Interviewer: The target is the arsenite efflux transporter metallochaperone ArsD.

Target sequence: MTAVHVFDPAMCCSTGICGPSVDAELVRFAADLDWLKSQGIAVERFNLSQQPAAFADDAAVKVALETKGEAGLPVIKVDGEIKSSGVYPSRDELAAWAGLPVNAESAPKATSSGCCGPSTSSADPAKKSGCC

Starting minibinder sequence: HRLFKIIYYIIKLIKTIIEIIRLIRKLIRLLREARRRRGESGEERREREREIRKALIMILIYHVEAERTIEKLKKLL

The two are predicted to dock like this:
Amino acid sequence: MTAVHVFDPAMCCSTGICGPSVDAELVRFAADLDWLKSQGIAVERFNLSQQPAAFADDAAVKVALETKGEAGLPVIKVDGEIKSSGVYPSRDELAAWAGLPVNAESAPKATSSGCCGPSTSSADPAKKSGCC
Amino acid sequence: HRLFKIIYYIIKLIKTIIEIIRLIRKLIRLLREARRRRGESGEERREREREIRKALIMILIYHVEAERTIEKLKKLL
């Protein structure tokens, strides 16, 4: 059984909404983790300020903190092996590490591409302002 | 094998305390350097601040580890 463990920095919220601001990268990553859960992958997140014991119990995470400090977070572990440190990986990277088929179109859709999906058949170059 | 577990946890606790002491000494050095090097600016100050924050985080982590090790020892005794 595949298990993904995420060790978040103290200032991170699991939803990407931390106080009055929204961090789009954290929101995207949270959605990617929810997607992994929908695929049957066991996902757990640990926050340094809320679950410091989880960080203390993991020797590899302690080394990352000793070496990089907070810059070494987040740490992503898959089946006990660290796959990344200090970055929020893409959905494709997460899927590959979890042993899921990598879909060509499974990449997160940039909201800047708007609501105009692939059904946009060679429309006029004059694009509408305000997609949907 | 209770005795082996007790010895294991005692050794672990001692190592953890040594690491905490090492980090506290490092933190004191960094704070002394900050006072002596007035007028420094730029990357040197930012690097020292990163080192200070890292030391504080690791002290927290080792403190939590020590508390849990003590709890495990209490259950064995």

Designer: All structures and binding changes here are computational predictions, not experimental observations.

Interviewer: The binder's Arg53 grazes target Glu70. Does Arg53→Asn give better predicted affinity than the starting design has?

Designer: No, predicted affinity is about equal. Asn53 brushes target Gly69 and Glu70, while nearby binder residues gain some packing and lose a hydrogen bond, changes that may cancel. The start remains the parent, the best design so far, on which substitutions are made.

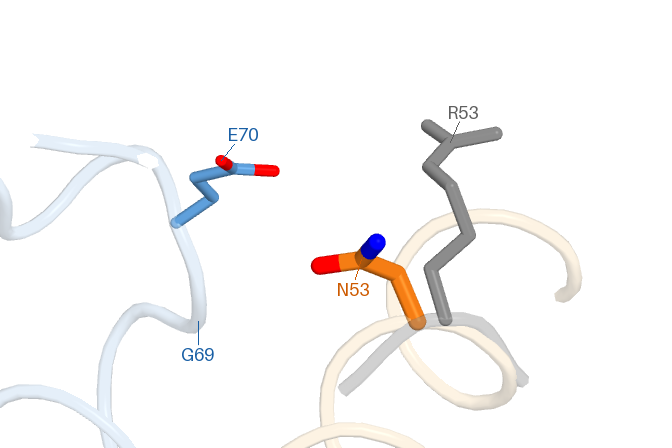
Arg53→Asn beside target Gly69 and Glu70, with the old side chain gray, the new one orange and target residues blue. The close-ups each come from a single predicted structure, whose polar contacts are dashed; only those that persist from model to model count as bonds in the text.

Interviewer: Binder Met58 rests against target Leu65 and Glu66. What is the impact of Met58→Gln on binding strength?

Designer: Predicted binding strength decreases, and the binder cannot be placed reliably. A polar amide probably suits the target's leucine less well than methionine does. Met58 stays.

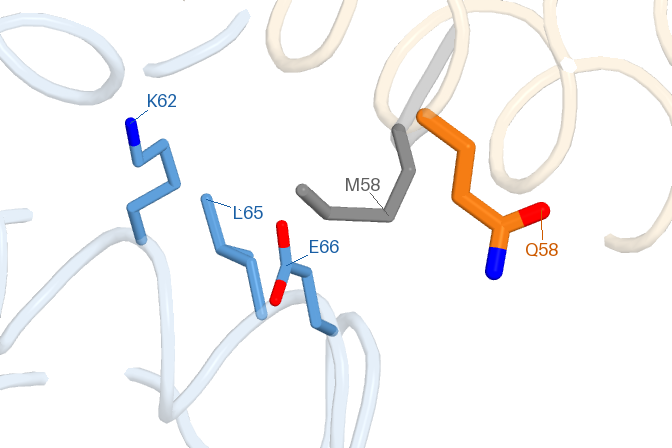
Met58→Gln with target Lys62, Leu65 and Glu66.

Interviewer: Binder Ile57 lies against target Glu70. Does Ile57→Leu weaken or strengthen the association?

Designer: It strengthens the modelled association. Leu57 reaches target Leu48, Leu65 and Gly69, and binder Arg68 gains packing against target Asp57. Moving the branch one carbon outward seems to fit the side chain into a hydrophobic patch. This becomes the parent.

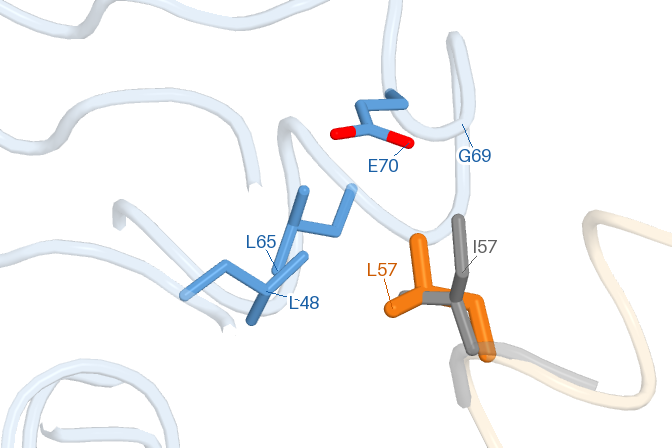
Ile57→Leu with target Leu48, Leu65, Gly69 and Glu70.

Interviewer: Binder Lys54 hydrogen-bonds to the target backbone at Thr67 and contacts Gly69. Does Lys54→Thr improve on the parent's affinity?

Designer: No, predicted affinity is poorer, with no dependable pose. Threonine is probably too short to reach that backbone, so lysine stays.

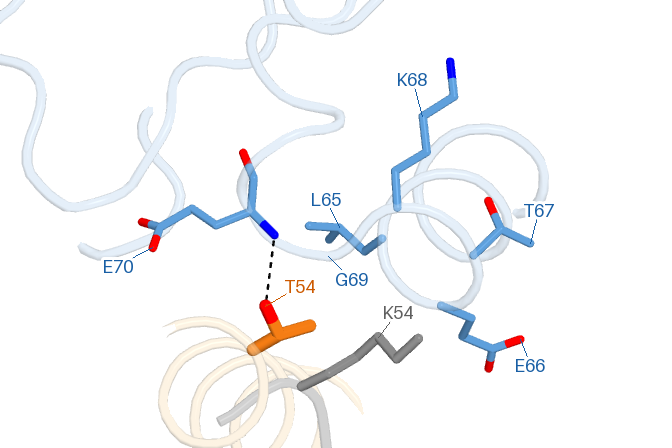
Lys54→Thr with target Leu65 through Glu70.

Interviewer: Binder Arg22 and Glu65 form salt bridges with target Glu66 and Lys62, respectively, and binder Tyr62 grazes that Glu66. What do Arg22→Pro, Tyr62→Arg and Glu65→Asp together do to binding strength?

Designer: Computed binding strength falls sharply, and the placement is uncertain. Proline may disrupt the first helix and aspartate shortens the acid's reach, but the effects of the three substitutions cannot be separated. The parent stands.

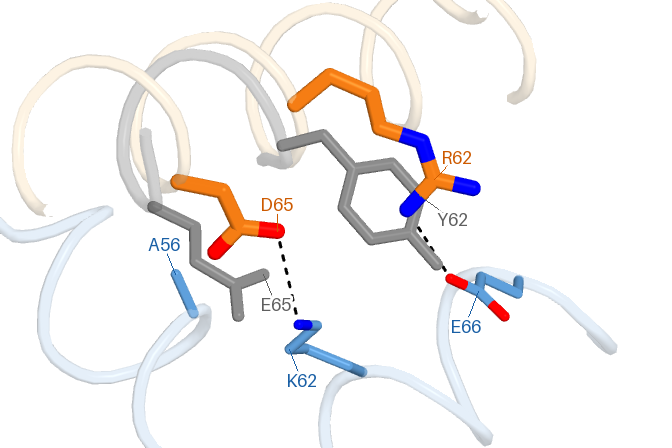
Glu65→Asp and Tyr62→Arg with target Ala56, Lys62 and Glu66.

Interviewer: Arg22→Lys, Lys54→Arg and Tyr62→Ser replace binder residues that contact target Glu66, Thr67 and Gly69. Is the association weaker or stronger?

Designer: Much weaker in the prediction, with no clear pose, so none is kept. All charges are preserved, which suggests that side-chain shape matters along with charge.

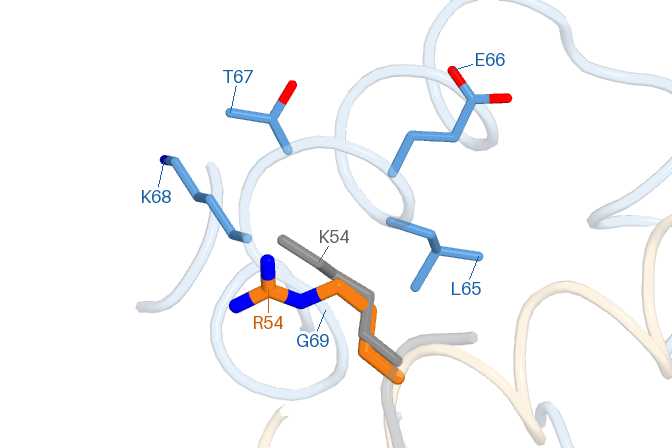
Lys54→Arg with target Leu65 through Gly69.

Interviewer: Binder Ile61 contacts target Ala56, Lys62 and Leu65, while binder Val64 covers target Pro52, Ala53 and Ala56. Do Ile61→Trp and Val64→Leu, with Lys54→His at the backbone contact, give better affinity?

Designer: No, predicted affinity is far poorer, and no reliable complex emerges. Larger side chains may crowd this closely fitting surface, though losing the lysine could also be responsible. The parent is unchanged.

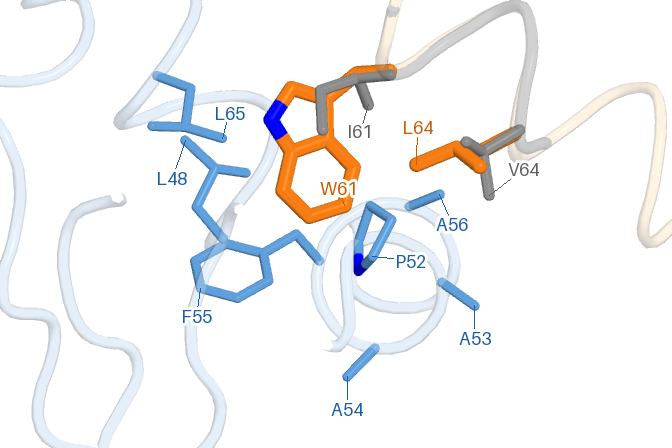
Ile61→Trp and Val64→Leu laid onto the parent's pose, with target residues including Pro52, Ala53, Ala56 and Leu65.

Interviewer: Binder Phe4 has no lasting target contact. How does Phe4→Met affect binding strength?

Designer: Predicted strength is essentially unaffected. Met4 also stays off the target, although binder Arg68 loses its packing against target Asp57. The parent keeps Phe4.

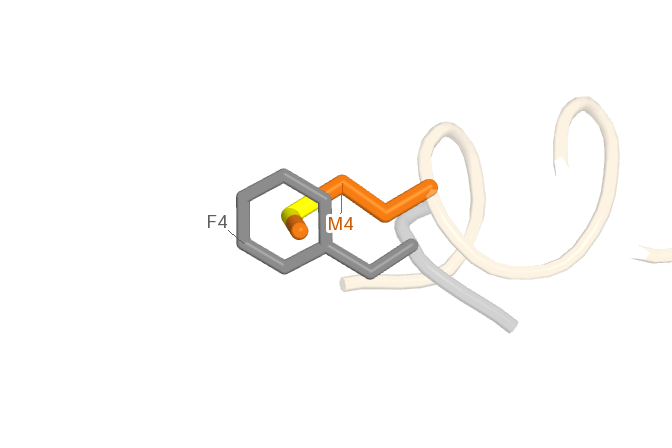
Phe4→Met, with no target residue near enough to draw.

Interviewer: Binder Glu65 pairs with target Lys62. Does Glu65→Val weaken or strengthen the association?

Designer: It greatly weakens the computed association, leaving the pose unresolved. Valine cannot form a salt bridge, so that charge pair is probably an important anchor. Glu65 stays.

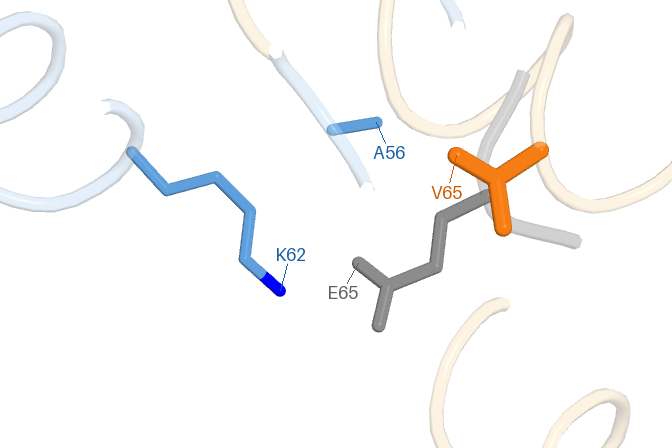
Glu65→Val with target Ala56 and Lys62.

Interviewer: Leu23, in the binder's first helix, makes no persistent target contact. Does Leu23→Asn give better affinity?

Designer: Yes, predicted affinity is better, and this becomes the parent. Asn23 makes no persistent contact either, so the contacts do not explain the gain.

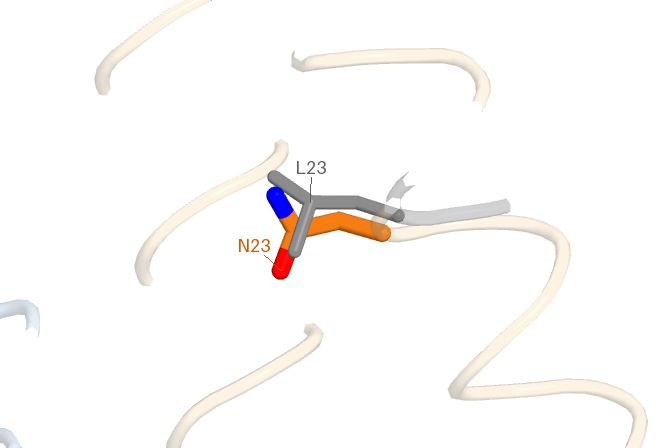
Leu23→Asn, with no target residue near enough to draw.

Interviewer: Leu57, in the binder's second helix, sits against target Leu48, Leu65 and Gly69. What is the impact of Leu57→Met on binding strength?

Designer: Modelled binding strength drops steeply, without a trustworthy pose. Methionine is also hydrophobic, but it is longer, unbranched and more flexible, so the patch appears to select for leucine's shape. Leu57 stays.

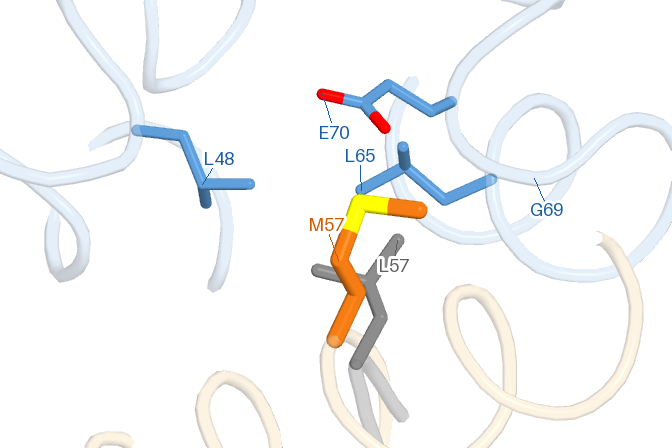
Leu57→Met with target Leu48, Leu65, Gly69 and Glu70.

Interviewer: Binder Lys54 now hydrogen-bonds to the target backbone at Glu66 and Thr67, and touches Gly69. Does Lys54→Val weaken or strengthen the association?

Designer: It weakens the predicted association severely, and the binder's position is in doubt. Valine is short, like threonine, and its side chain cannot donate a hydrogen bond, which likely leaves that backbone without a partner. Lysine is retained.

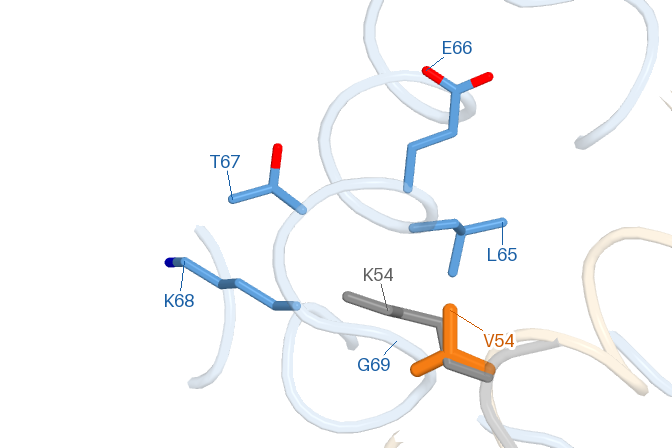
Lys54→Val laid onto the parent's pose, with target Leu65 through Gly69.

Interviewer: Binder Leu60 is in the second helix but has no consistent contact with the target. Does Leu60→Phe give better affinity than the parent has?

Designer: Yes, computed affinity is better. Phe60 lies against target Pro52. The larger side chain probably spans a gap that leucine leaves open, and aromatic rings often pair well with proline rings. This design is the new parent.

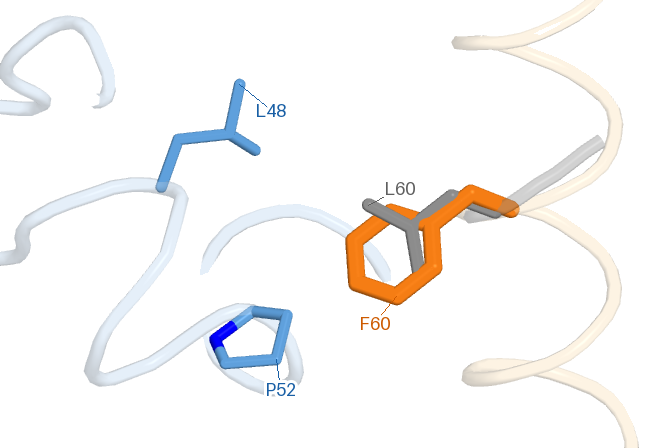
Leu60→Phe with target Leu48 and Pro52.

Interviewer: Binder Arg22 skims target Glu66, binder Lys54 holds the target backbone at Glu66 and Thr67, and binder Glu65 pairs with target Lys62. How do Arg22→Met, Lys54→Asp and Glu65→Asp affect binding strength?

Designer: Predicted strength decreases greatly. Met22 has no regular target contact. Asp54 still touches target Gly69, but its hydrogen bond goes to the backbone of Glu70. Asp65 keeps the salt bridge, yet sits near the like charge of target Asp57. Binder Tyr62 gains packing on target Glu66, while binder Leu57 and Ile61 both lose target Leu65, and Leu57 also loses Gly69. Together the substitutions may shift the helix off the hydrophobic patch. None is kept.

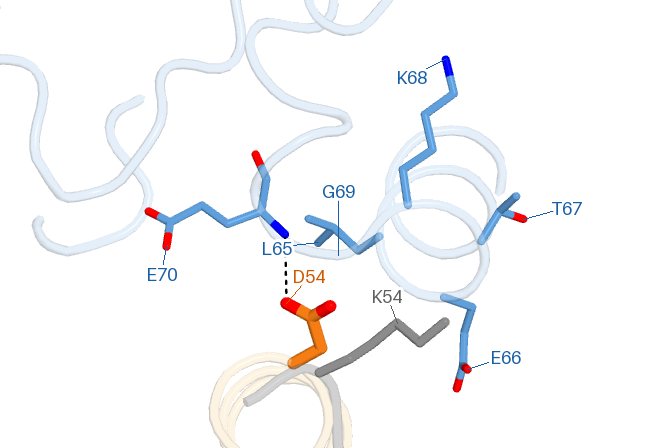
Lys54→Asp with target Leu65 through Glu70.

Interviewer: Binder Arg68 rests on target Ala53 and Asp57 and forms a salt bridge with the latter, while binder His1 and Phe4 have no lasting target contact. Do His1→Ser, Phe4→Met and Arg68→Met weaken or strengthen the association?

Designer: They strengthen the modelled association, and all three enter the parent. Met68 keeps both packing contacts without the salt bridge, and Ser1 and Met4 stay off the target. Packing may therefore be enough at position 68. Phe4→Met alone makes little difference on an earlier parent, but this gain cannot be assigned to any one substitution.

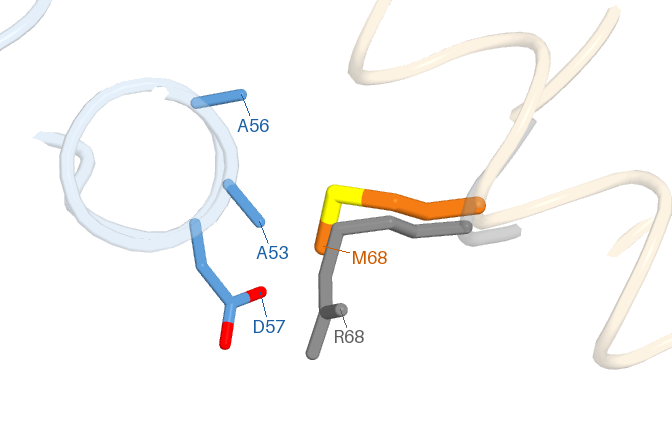
Arg68→Met with target Ala53, Ala56 and Asp57.

Interviewer: Binder Leu57 now contacts target Leu48, Leu65, Gly69 and Glu70. Does Leu57→Asn give better affinity?

Designer: No, expected affinity is far poorer, with no settled pose. Asparagine branches at the same carbon as leucine, but its polar amide is probably a poor partner for the two target leucines. The parent stands.

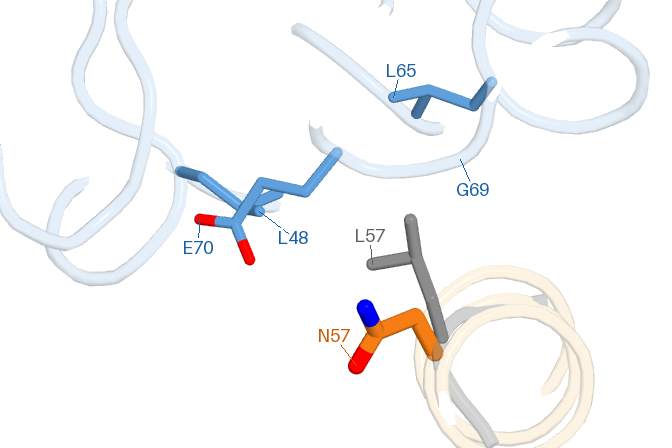
Leu57→Asn laid onto the parent's pose, with target Leu48, Leu65, Gly69 and Glu70.

Interviewer: With that binder leucine on the same patch, what does Leu57→Lys do to binding strength?

Designer: Computed strength falls a long way, and the complex is uncertain. Burying a charge beside target Leu48 and Leu65 likely costs more than any attraction to nearby Glu70 could repay. Leucine stays.

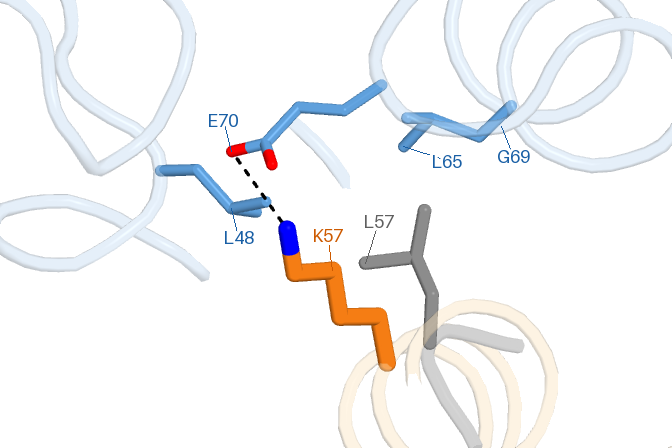
Leu57→Lys with target Leu48, Leu65, Gly69 and Glu70.

Interviewer: Binder Phe60 leans on target Pro52. Does Phe60→Trp weaken or strengthen the association?

Designer: It does neither in the prediction. Trp60 keeps target Pro52 and also reaches Leu48, but the extra contact brings no clear benefit. One aromatic ring may already supply most of what this position offers. The parent keeps Phe60.

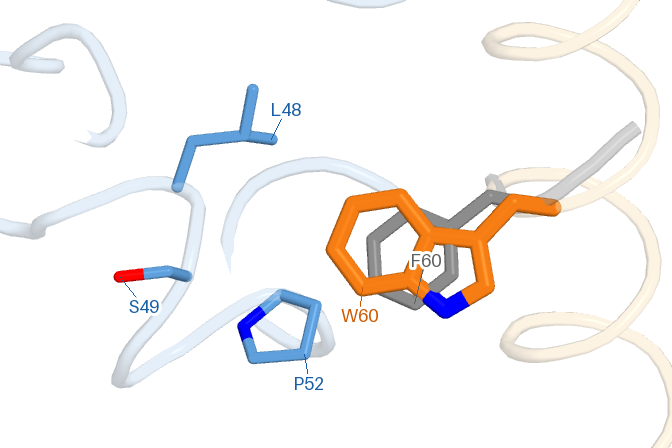
Phe60→Trp with target Leu48, Ser49 and Pro52.

Interviewer: Binder Leu57 occupies the patch at target Leu48 and Leu65, binder Phe60 meets target Pro52, and binder Val64 covers target Pro52, Ala53 and Ala56. Do Leu57→Tyr, Phe60→Val and Val64→Asp give better affinity?

Designer: No, predicted affinity is far poorer, and no convincing placement is found. Tyrosine may crowd the patch, valine may fall short of the proline, and aspartate would put a charge against a nonpolar surface. Any of these could contribute, and none is kept.

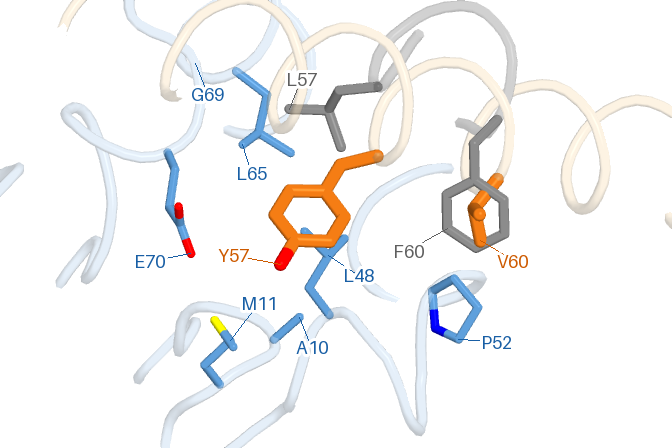
Leu57→Tyr and Phe60→Val with target residues including Leu48, Pro52, Leu65 and Gly69.

Interviewer: Which design is best overall?

Designer: The one carrying His1→Ser, Phe4→Met, Leu23→Asn, Ile57→Leu, Leu60→Phe and Arg68→Met. It is predicted to bind far better than the start, and its interface is modelled with confidence.

Final sequence: SRLMKIIYYIIKLIKTIIEIIRNIRKLIRLLREARRRRGESGEERREREREIRKALLMIFIYHVEAEMTIEKLKKLL

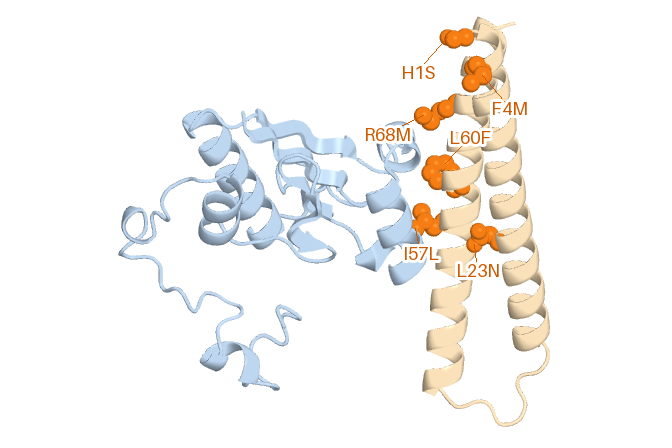
The whole final complex, with the target pale blue, the binder pale orange and side chains that differ from the start as orange spheres.

Interviewer: What does this target want from a binder?

Designer: The predictions favor a closely fitted nonpolar face on the binder's second helix. Leucine at 57 meets target Leu48 and Leu65, methionine at 58 lies on target Leu65 and Glu66, and an aromatic ring at 60 covers target Pro52. Binder Ile61 and Val64 continue that face around target Ala56, and methionine is accommodated at 68, though these three positions are only changed alongside others.

Two polar anchors are also favored: lysine at binder position 54 for the target backbone at Glu66 and Thr67, and glutamate at binder position 65 for target Lys62. Binder Tyr62 adds a hydrogen bond to target Glu66.

In the binder, the predictions argue against short side chains at 54, polar or differently shaped ones at 57, an amide at 58 and loss of the acid at 65. Extra bulk at 61 and 64, or a charge at 64, also looks risky, although that evidence comes only from combined substitutions.